# Side-chain swaps in a nanobody against an MmcQ/YjbR family protein

A tyrosine on one of the target's helices sits among the nanobody's aromatic and aliphatic side chains, with a patch of target leucines and a pair of aspartates nearby. The target is an MmcQ/YjbR family DNA-binding protein from Enterobacterales. All structures and binding effects described here are computed, and none is measured.

Target sequence: MTNSDLLTYCMSKPGAEQSVHSDWKATQIKSNGVLFAMVHEVKGRPAVSLKSTPALAELLREEHNDIFPSQHLNKSHWSTLYLDGSLKDSQIYYLVDASFDQIATVK

Starting nanobody (VHH): EVQLVESGGGVVQPGGSLRLSCAASGFTLSDNIMYWYRQAAGIERELIASIFITGYTAYVDSVKGRFTISRDNSENTMYLQMNSLRAEDTGLYYCARVELSLKRRLSFKFYWGQGTLVTVSS

A model of the two together, with the target as the first chain:
């Protein structure tokens, strides 16, 4: 998938707002002021940084060469994944949703 | 055994409405992020709606304002209310659950139903 496709998907989440972090050259997506996704490039490749539990983050990184610790965010909770790698779109969408669900409040 | 069974599909006129059901067994529906996907002939399945564990819902732009996802936790069932149906809404509709299996190695497992056919014809 493309950065544009992923950004559109992230912006479909309730209360989603985007802003540019100029120092990191990244688009941050927050819901009610809480970050759940950061869209950027790593080594010229499209990438997204997402939040998870530390246990899940370790397993994701062990099983997928395309998933690695975030450069800018808390490395125990935040992983970066390539959008043009071996992960299917449905897998990437699920990981976005899991990240959003961690920061969402009960309606 | 995890099972998902979709129902409620049929033939409707443009502008019509349908309500789809997804009956779940073998897991608690409200403990999971749940999805509706649809598939038109010759196209990959597309995600159209999701309901989060928290109860929040999200929709893709093409269905926003027309479709409503909901759940009845006492019946372990998810619904998709489809209003203002258009010809481009024709397709096979699936509910879906994703499980992360952690046995020997991490894997994504998608549980799908058999789908329910929606035909919007003039």

Numbering runs sequentially along each chain, with no antibody scheme, and residues belong to the binder unless marked as the target's. The tyrosine is target Y94, touched at the start by Y35, V98, L100 and F108. Each mutant is made from the incumbent, the best design so far, and compared with it.

## T to A at position 54

T54, in CDR2, grazes target D101, A104, T105 and V106. Compared with the incumbent, the binder carrying alanine shows a predicted gain in affinity, and it takes over.

A54 brushes only target D101 and T105, and Y56 loses contact with target F100. A smaller residue may fit more easily here, though the contacts offer no clear explanation.

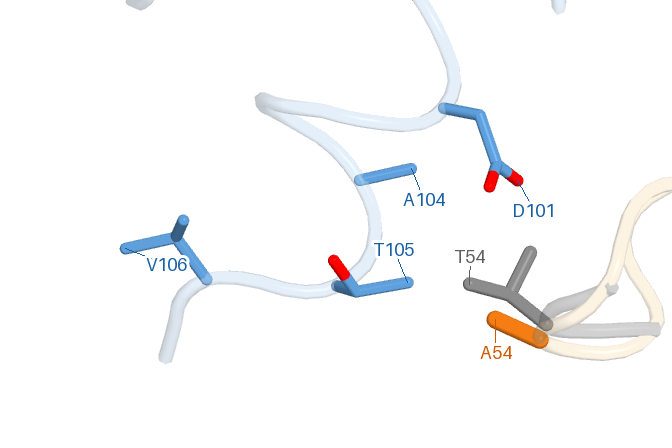
T to A at position 54, with the old side chain gray, the new one orange, and target D101, A104, T105 and V106 blue. Each close-up shows one of several predicted models, with close polar atoms joined by dashes; some don't hold up in repeat predictions, and the text doesn't count them.

## R to K at position 105 and F to Y at position 110

In CDR3, R105 lies against target E63 and F110 against target S90. Together the swaps are predicted to be neutral for binding, so the incumbent stays.

K105 only skims target E63, while Y110 keeps its packing and adds hydrogen bonds to target S90, including its backbone. Such bonds may merely replace bonds to water.

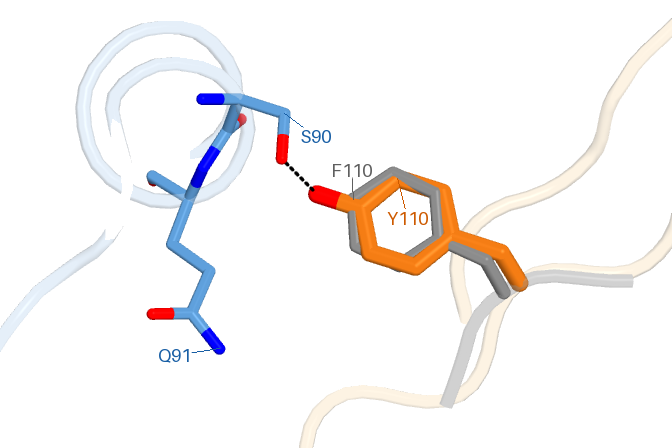
F to Y at position 110, beside target S90 and Q91.

## Y to W at position 35

Y35, in CDR1, rests on target Y94 and D97 and hydrogen-bonds to the latter. With tryptophan here, predicted binding is comparable, and the swap is not kept.

W35 makes the same contacts, probably because it too combines a ring with a hydrogen-bond donor.

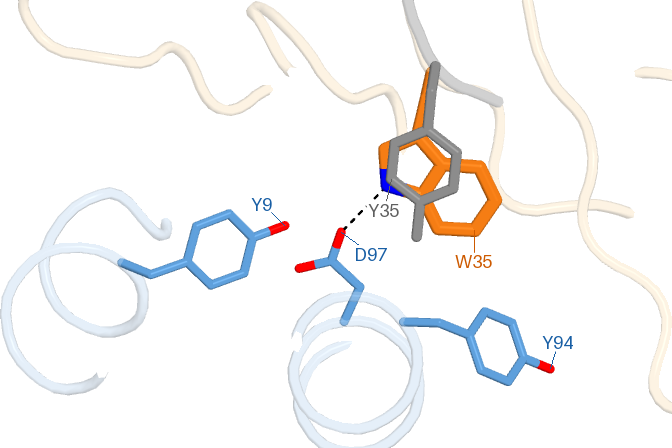
Y to W at position 35, with target Y9, Y94 and D97.

## R to K at position 105

R105, which leans on target E63, now changes alone. This mutant shows essentially no change in computed affinity, and arginine stays.

Lysine still meets target E63, and Y56 regains target F100. Either positive side chain seems to suit the glutamate.

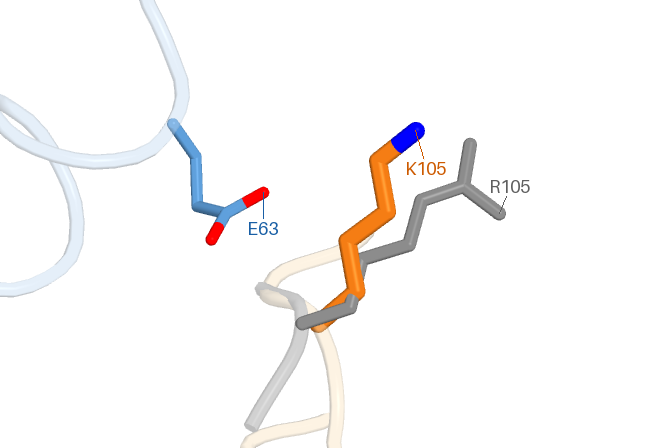
R to K at position 105, next to target E63.

## Y to I at position 35 and F to R at position 108

Y35 contacts target Y94 and D97, while F108, in CDR3, nestles among target Q91, Y94 and L95. The pair is predicted to be strongly unfavorable for binding and is discarded.

The mutant cannot be placed reliably on the target, so its contacts are unknown. Isoleucine lacks the tyrosine's hydroxyl, and arginine brings charge to a largely nonpolar patch. Either could be responsible.

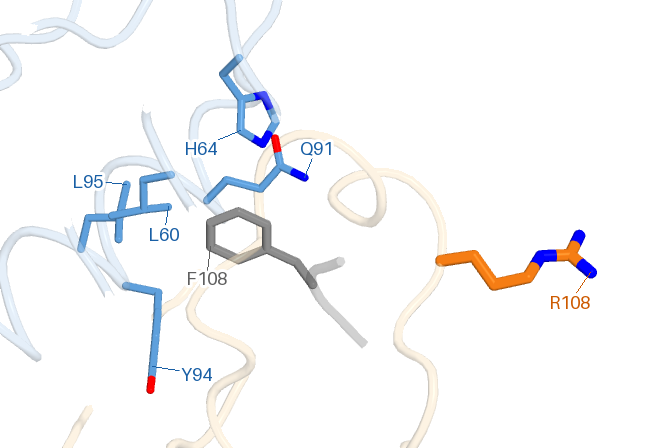
F to R at position 108, overlaid on the earlier design's pose, with target L60, H64, Q91, Y94 and L95.

## Y to W at position 35 and F to V at position 108

The same two aromatic neighbors of target Y94 change again. If these swaps are made, binding is expected to be far poorer, so the incumbent stands.

No trustworthy arrangement of the complex emerges. Since W35 alone is tolerated, suspicion falls on valine, which is nonpolar but probably too short to fill the phenylalanine's space.

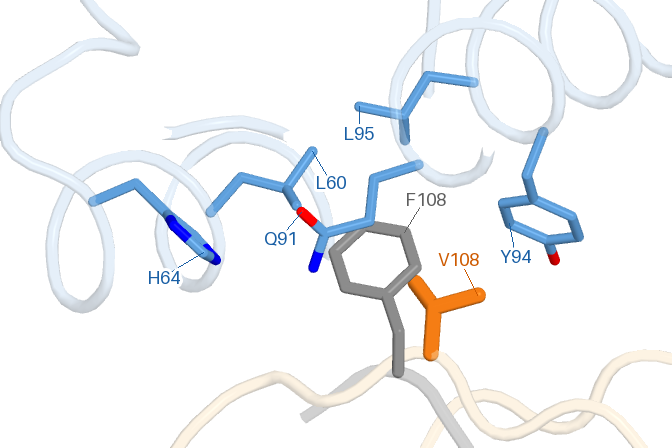
F to V at position 108, with target L60, H64, Q91, Y94 and L95.

## K to W at position 103 and R to K at position 105

K103, in CDR3, has no lasting contact with the target, while R105 touches target E63. The double mutant shows about the same predicted affinity as the incumbent and is set aside.

W103 finds no steady partner, K105 stays against target E63, and F108 picks up target L60. A large ring presumably adds little without a surface to cover.

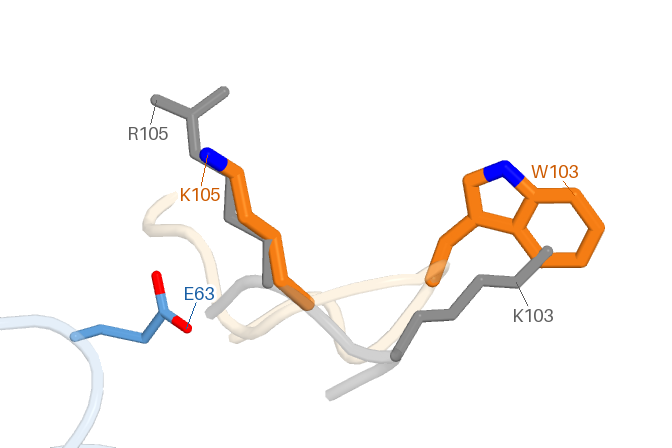
K to W at position 103 and R to K at position 105, with target E63.

## Y to A at position 56

Y56, in CDR2, lies against target loop residues P14 and A104. The swap is neutral for modelled binding, and tyrosine is retained.

A56 just reaches target P14. Losing a whole ring so cheaply suggests that these loop contacts contribute little.

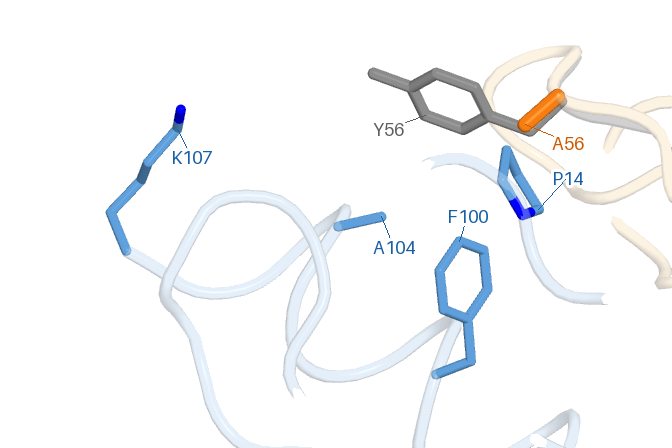
Y to A at position 56, with target P14, F100, A104 and K107.

## R to Y at position 104

R104, in CDR3, makes no persistent contact with the target. With tyrosine in its place, binding is expected to be comparable, and the incumbent remains.

Y104 is equally unengaged, which probably explains the indifference.

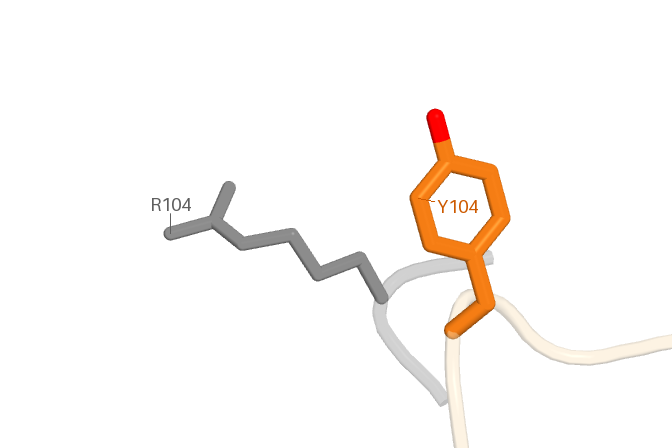
R to Y at position 104, with no target residue near enough to draw.

## L to M at position 102

L102, in CDR3, sits against target L59. The binder carrying methionine shows no appreciable change in predicted affinity, so leucine stays.

M102 meets the same residue, and one medium-sized nonpolar side chain apparently serves as well as the other.

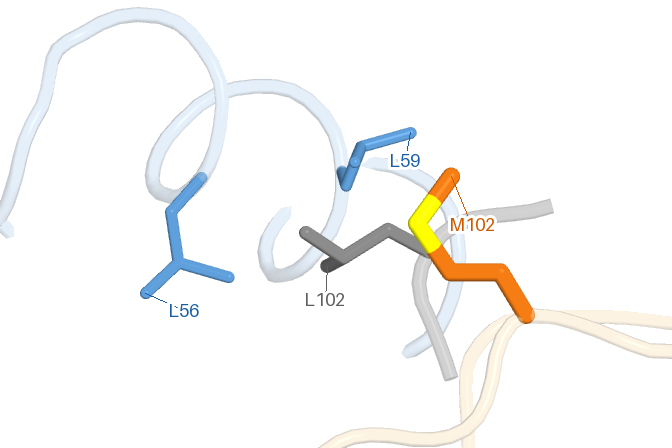
L to M at position 102, beside target L56 and L59.

## V to S at position 98

V98, in CDR3, presses on target Y94. Serine is predicted to be highly unfavorable for binding and is dropped.

The mutant's placement is too uncertain to read contacts from. Being smaller and more polar, serine plausibly offers too little carbon surface to the target's ring.

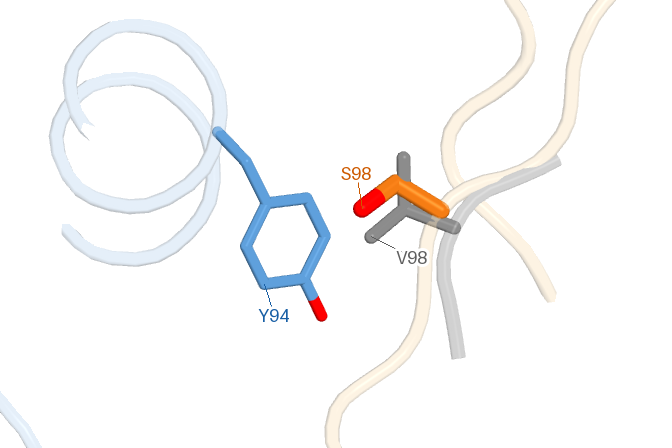
V to S at position 98, with target Y94.

## F to L at position 52

F52, in CDR2, spans target K13, D97, F100 and D101. If leucine replaces it, computed binding is comparable, and the swap is not adopted.

L52 keeps only target D97 and F100. Elsewhere, S50 hydrogen-bonds to target Y9, A58 also reaches that residue, and Y56 regains target F100. Meanwhile I33 and I53 lose their packing against target D101, and L102 leaves target L59. These gains and losses may cancel.

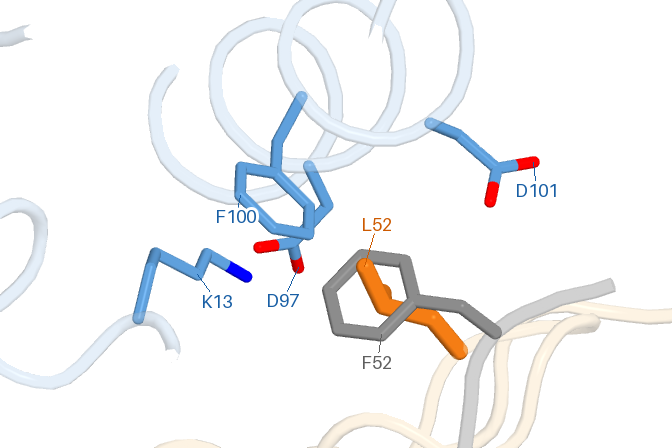
F to L at position 52, with target K13, D97, F100 and D101.

## I to T at position 53

I53, in CDR2, touches target D101 and hydrogen-bonds to it through the binder's backbone. The threonine mutant shows a large predicted gain in affinity and becomes the incumbent, carrying A54 with it.

T53 preserves both interactions and adds a side-chain hydrogen bond to target D101. The likely lesson is that a carboxylate is better partnered by a hydroxyl than covered by hydrocarbon alone.

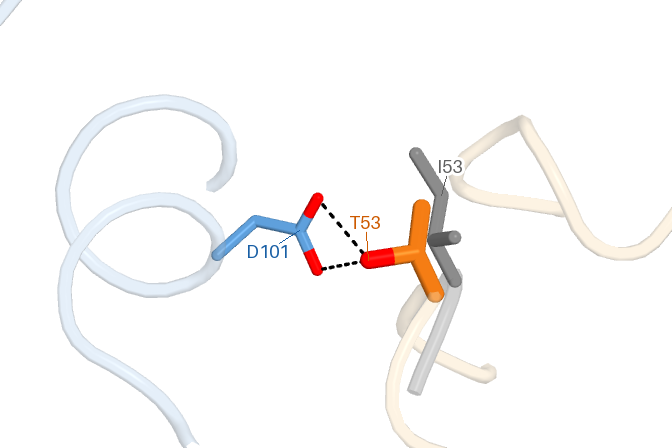
I to T at position 53, next to target D101.

## V to T at position 98 and F to Y at position 110

V98 contacts target Y94, and F110 contacts target S90. The combination is predicted to be favorable for binding, and both swaps are carried forward.

T98 stays against target Y94, perhaps because threonine, unlike serine, keeps valine's branched shape. Y110 only grazes target S90 and Q91, Y56 regains target F100, and Y35 loses target Y94. These shifts do not clearly explain the gain, and neither swap can be credited alone.

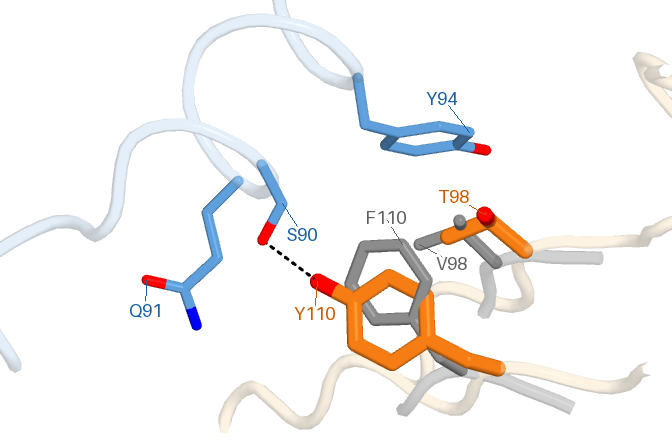
V to T at position 98 and F to Y at position 110, with target S90, Q91 and Y94.

## R to K at position 105, revisited

In the present incumbent, R105 only brushes target E63. With lysine, binding is expected to be comparable, so arginine remains.

K105 makes fuller contact with target E63, while A54 loses its packing against target T105. The two basic residues again look interchangeable.

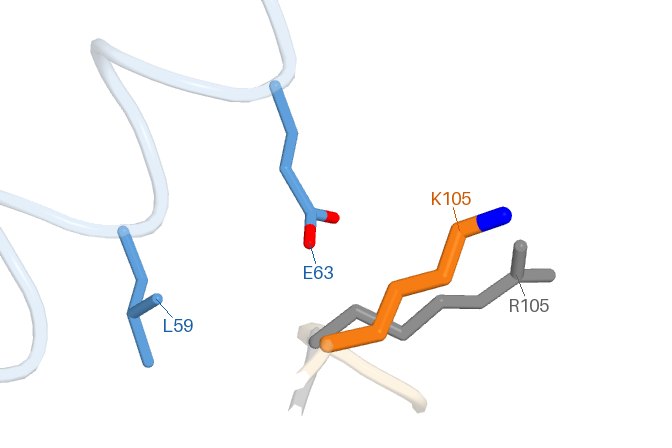
R to K at position 105, with target L59 and E63.

## A to F at position 54 and Y to T at position 110

A54 rests on target T105, and Y110 lightly touches target S90 and Q91. Relative to the incumbent, this mutant shows a large predicted loss of affinity and is rejected.

F54 contacts target A104 and T105, T110 has no stable partner, and F108 gains target H64. Crowding at 54 would fit the earlier preference for alanine, but losing the ring at 110 could matter too.

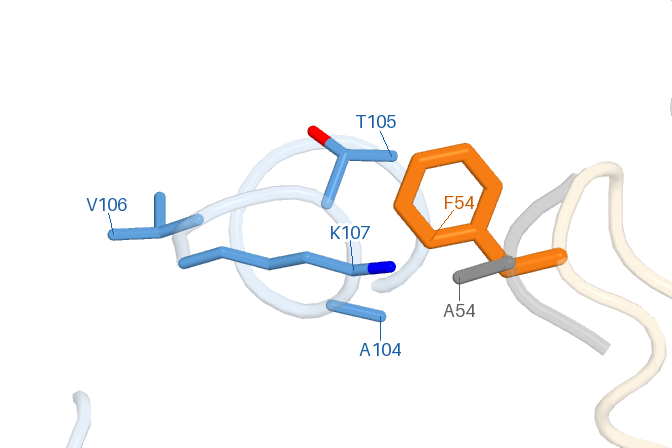
A to F at position 54, with target A104, T105, V106 and K107.

## T to Y at position 98

T98 lies against target Y94. Tyrosine is computed to be neutral for binding, and threonine stays.

Y98 keeps that contact. Valine, threonine and tyrosine are all accommodated while serine is not, suggesting that this position needs a minimum of packing surface more than one exact shape.

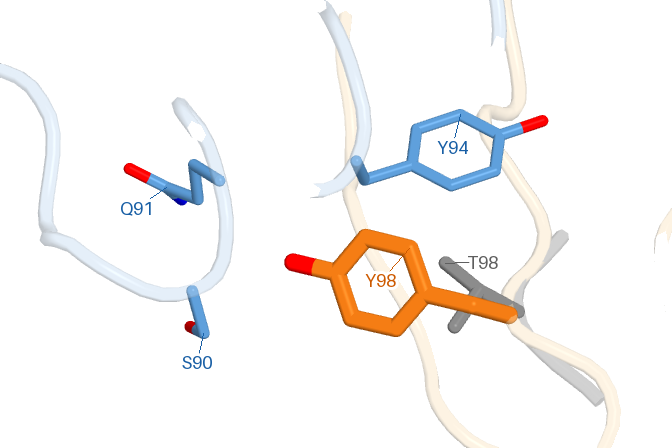
T to Y at position 98, with target S90, Q91 and Y94.

## A to T at position 58

A58, in CDR2, sits against target K13. If threonine is put here, binding is predicted to be poorer, so alanine is kept.

T58 touches target K13 and P14. Y35 regains target Y94 and T98 forms a backbone hydrogen bond to it, but framework residue L47 loses target Y9. The added bulk may nudge the binder into a less favorable position despite the new contacts.

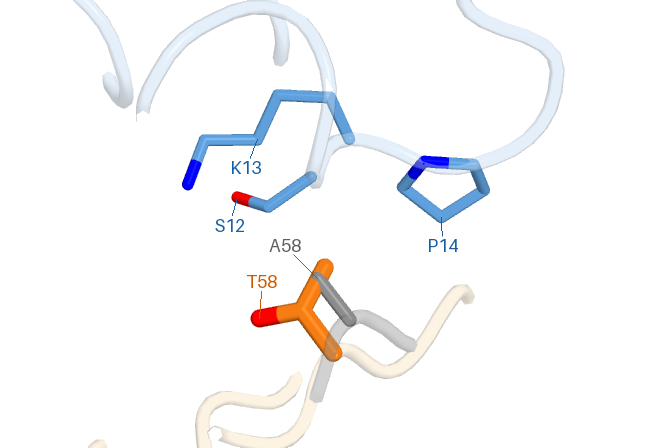
A to T at position 58, with target S12, K13 and P14.

## The resulting design

The best design combines T to A at position 54, I to T at position 53, V to T at position 98 and F to Y at position 110. It is predicted to bind far better than the start, and its interface is modelled with confidence.

Final sequence: EVQLVESGGGVVQPGGSLRLSCAASGFTLSDNIMYWYRQAAGIERELIASIFTAGYTAYVDSVKGRFTISRDNSENTMYLQMNSLRAEDTGLYYCARTELSLKRRLSFKYYWGQGTLVTVSS

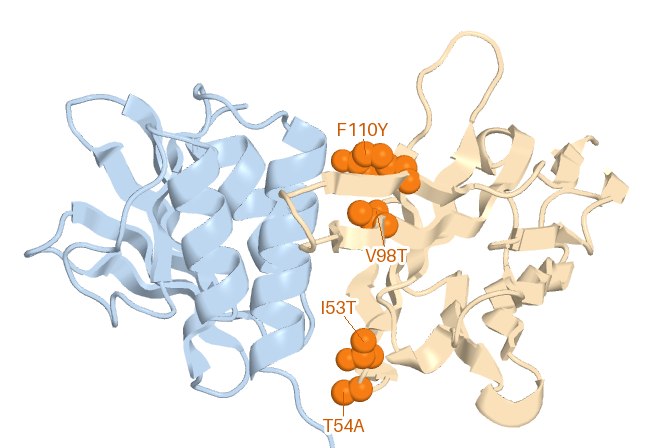
The whole final complex, with the target pale blue, the binder pale orange, and side chains that differ from the start as orange spheres.

## What this target wants

Around target Y94 and the nearby leucines, the predictions favor well-filled packing. That means phenylalanine at binder position 108 and more side chain than serine at 98, with L100, L102 and L106 covering the adjoining surface. At the target's aspartates they favor hydrogen-bond donors: tyrosine or tryptophan at 35 for target D97, and especially threonine at 53 for target D101. Alanine is preferred at 54 and 58, while 52, 56 and 102 through 105 tolerate the swaps tried.

The predictions argue against serine at 98 and threonine at 58. Less certainly, because the evidence comes from paired swaps, they also argue against a small or charged residue at 108, and against adding bulk at 54 while removing the ring at 110.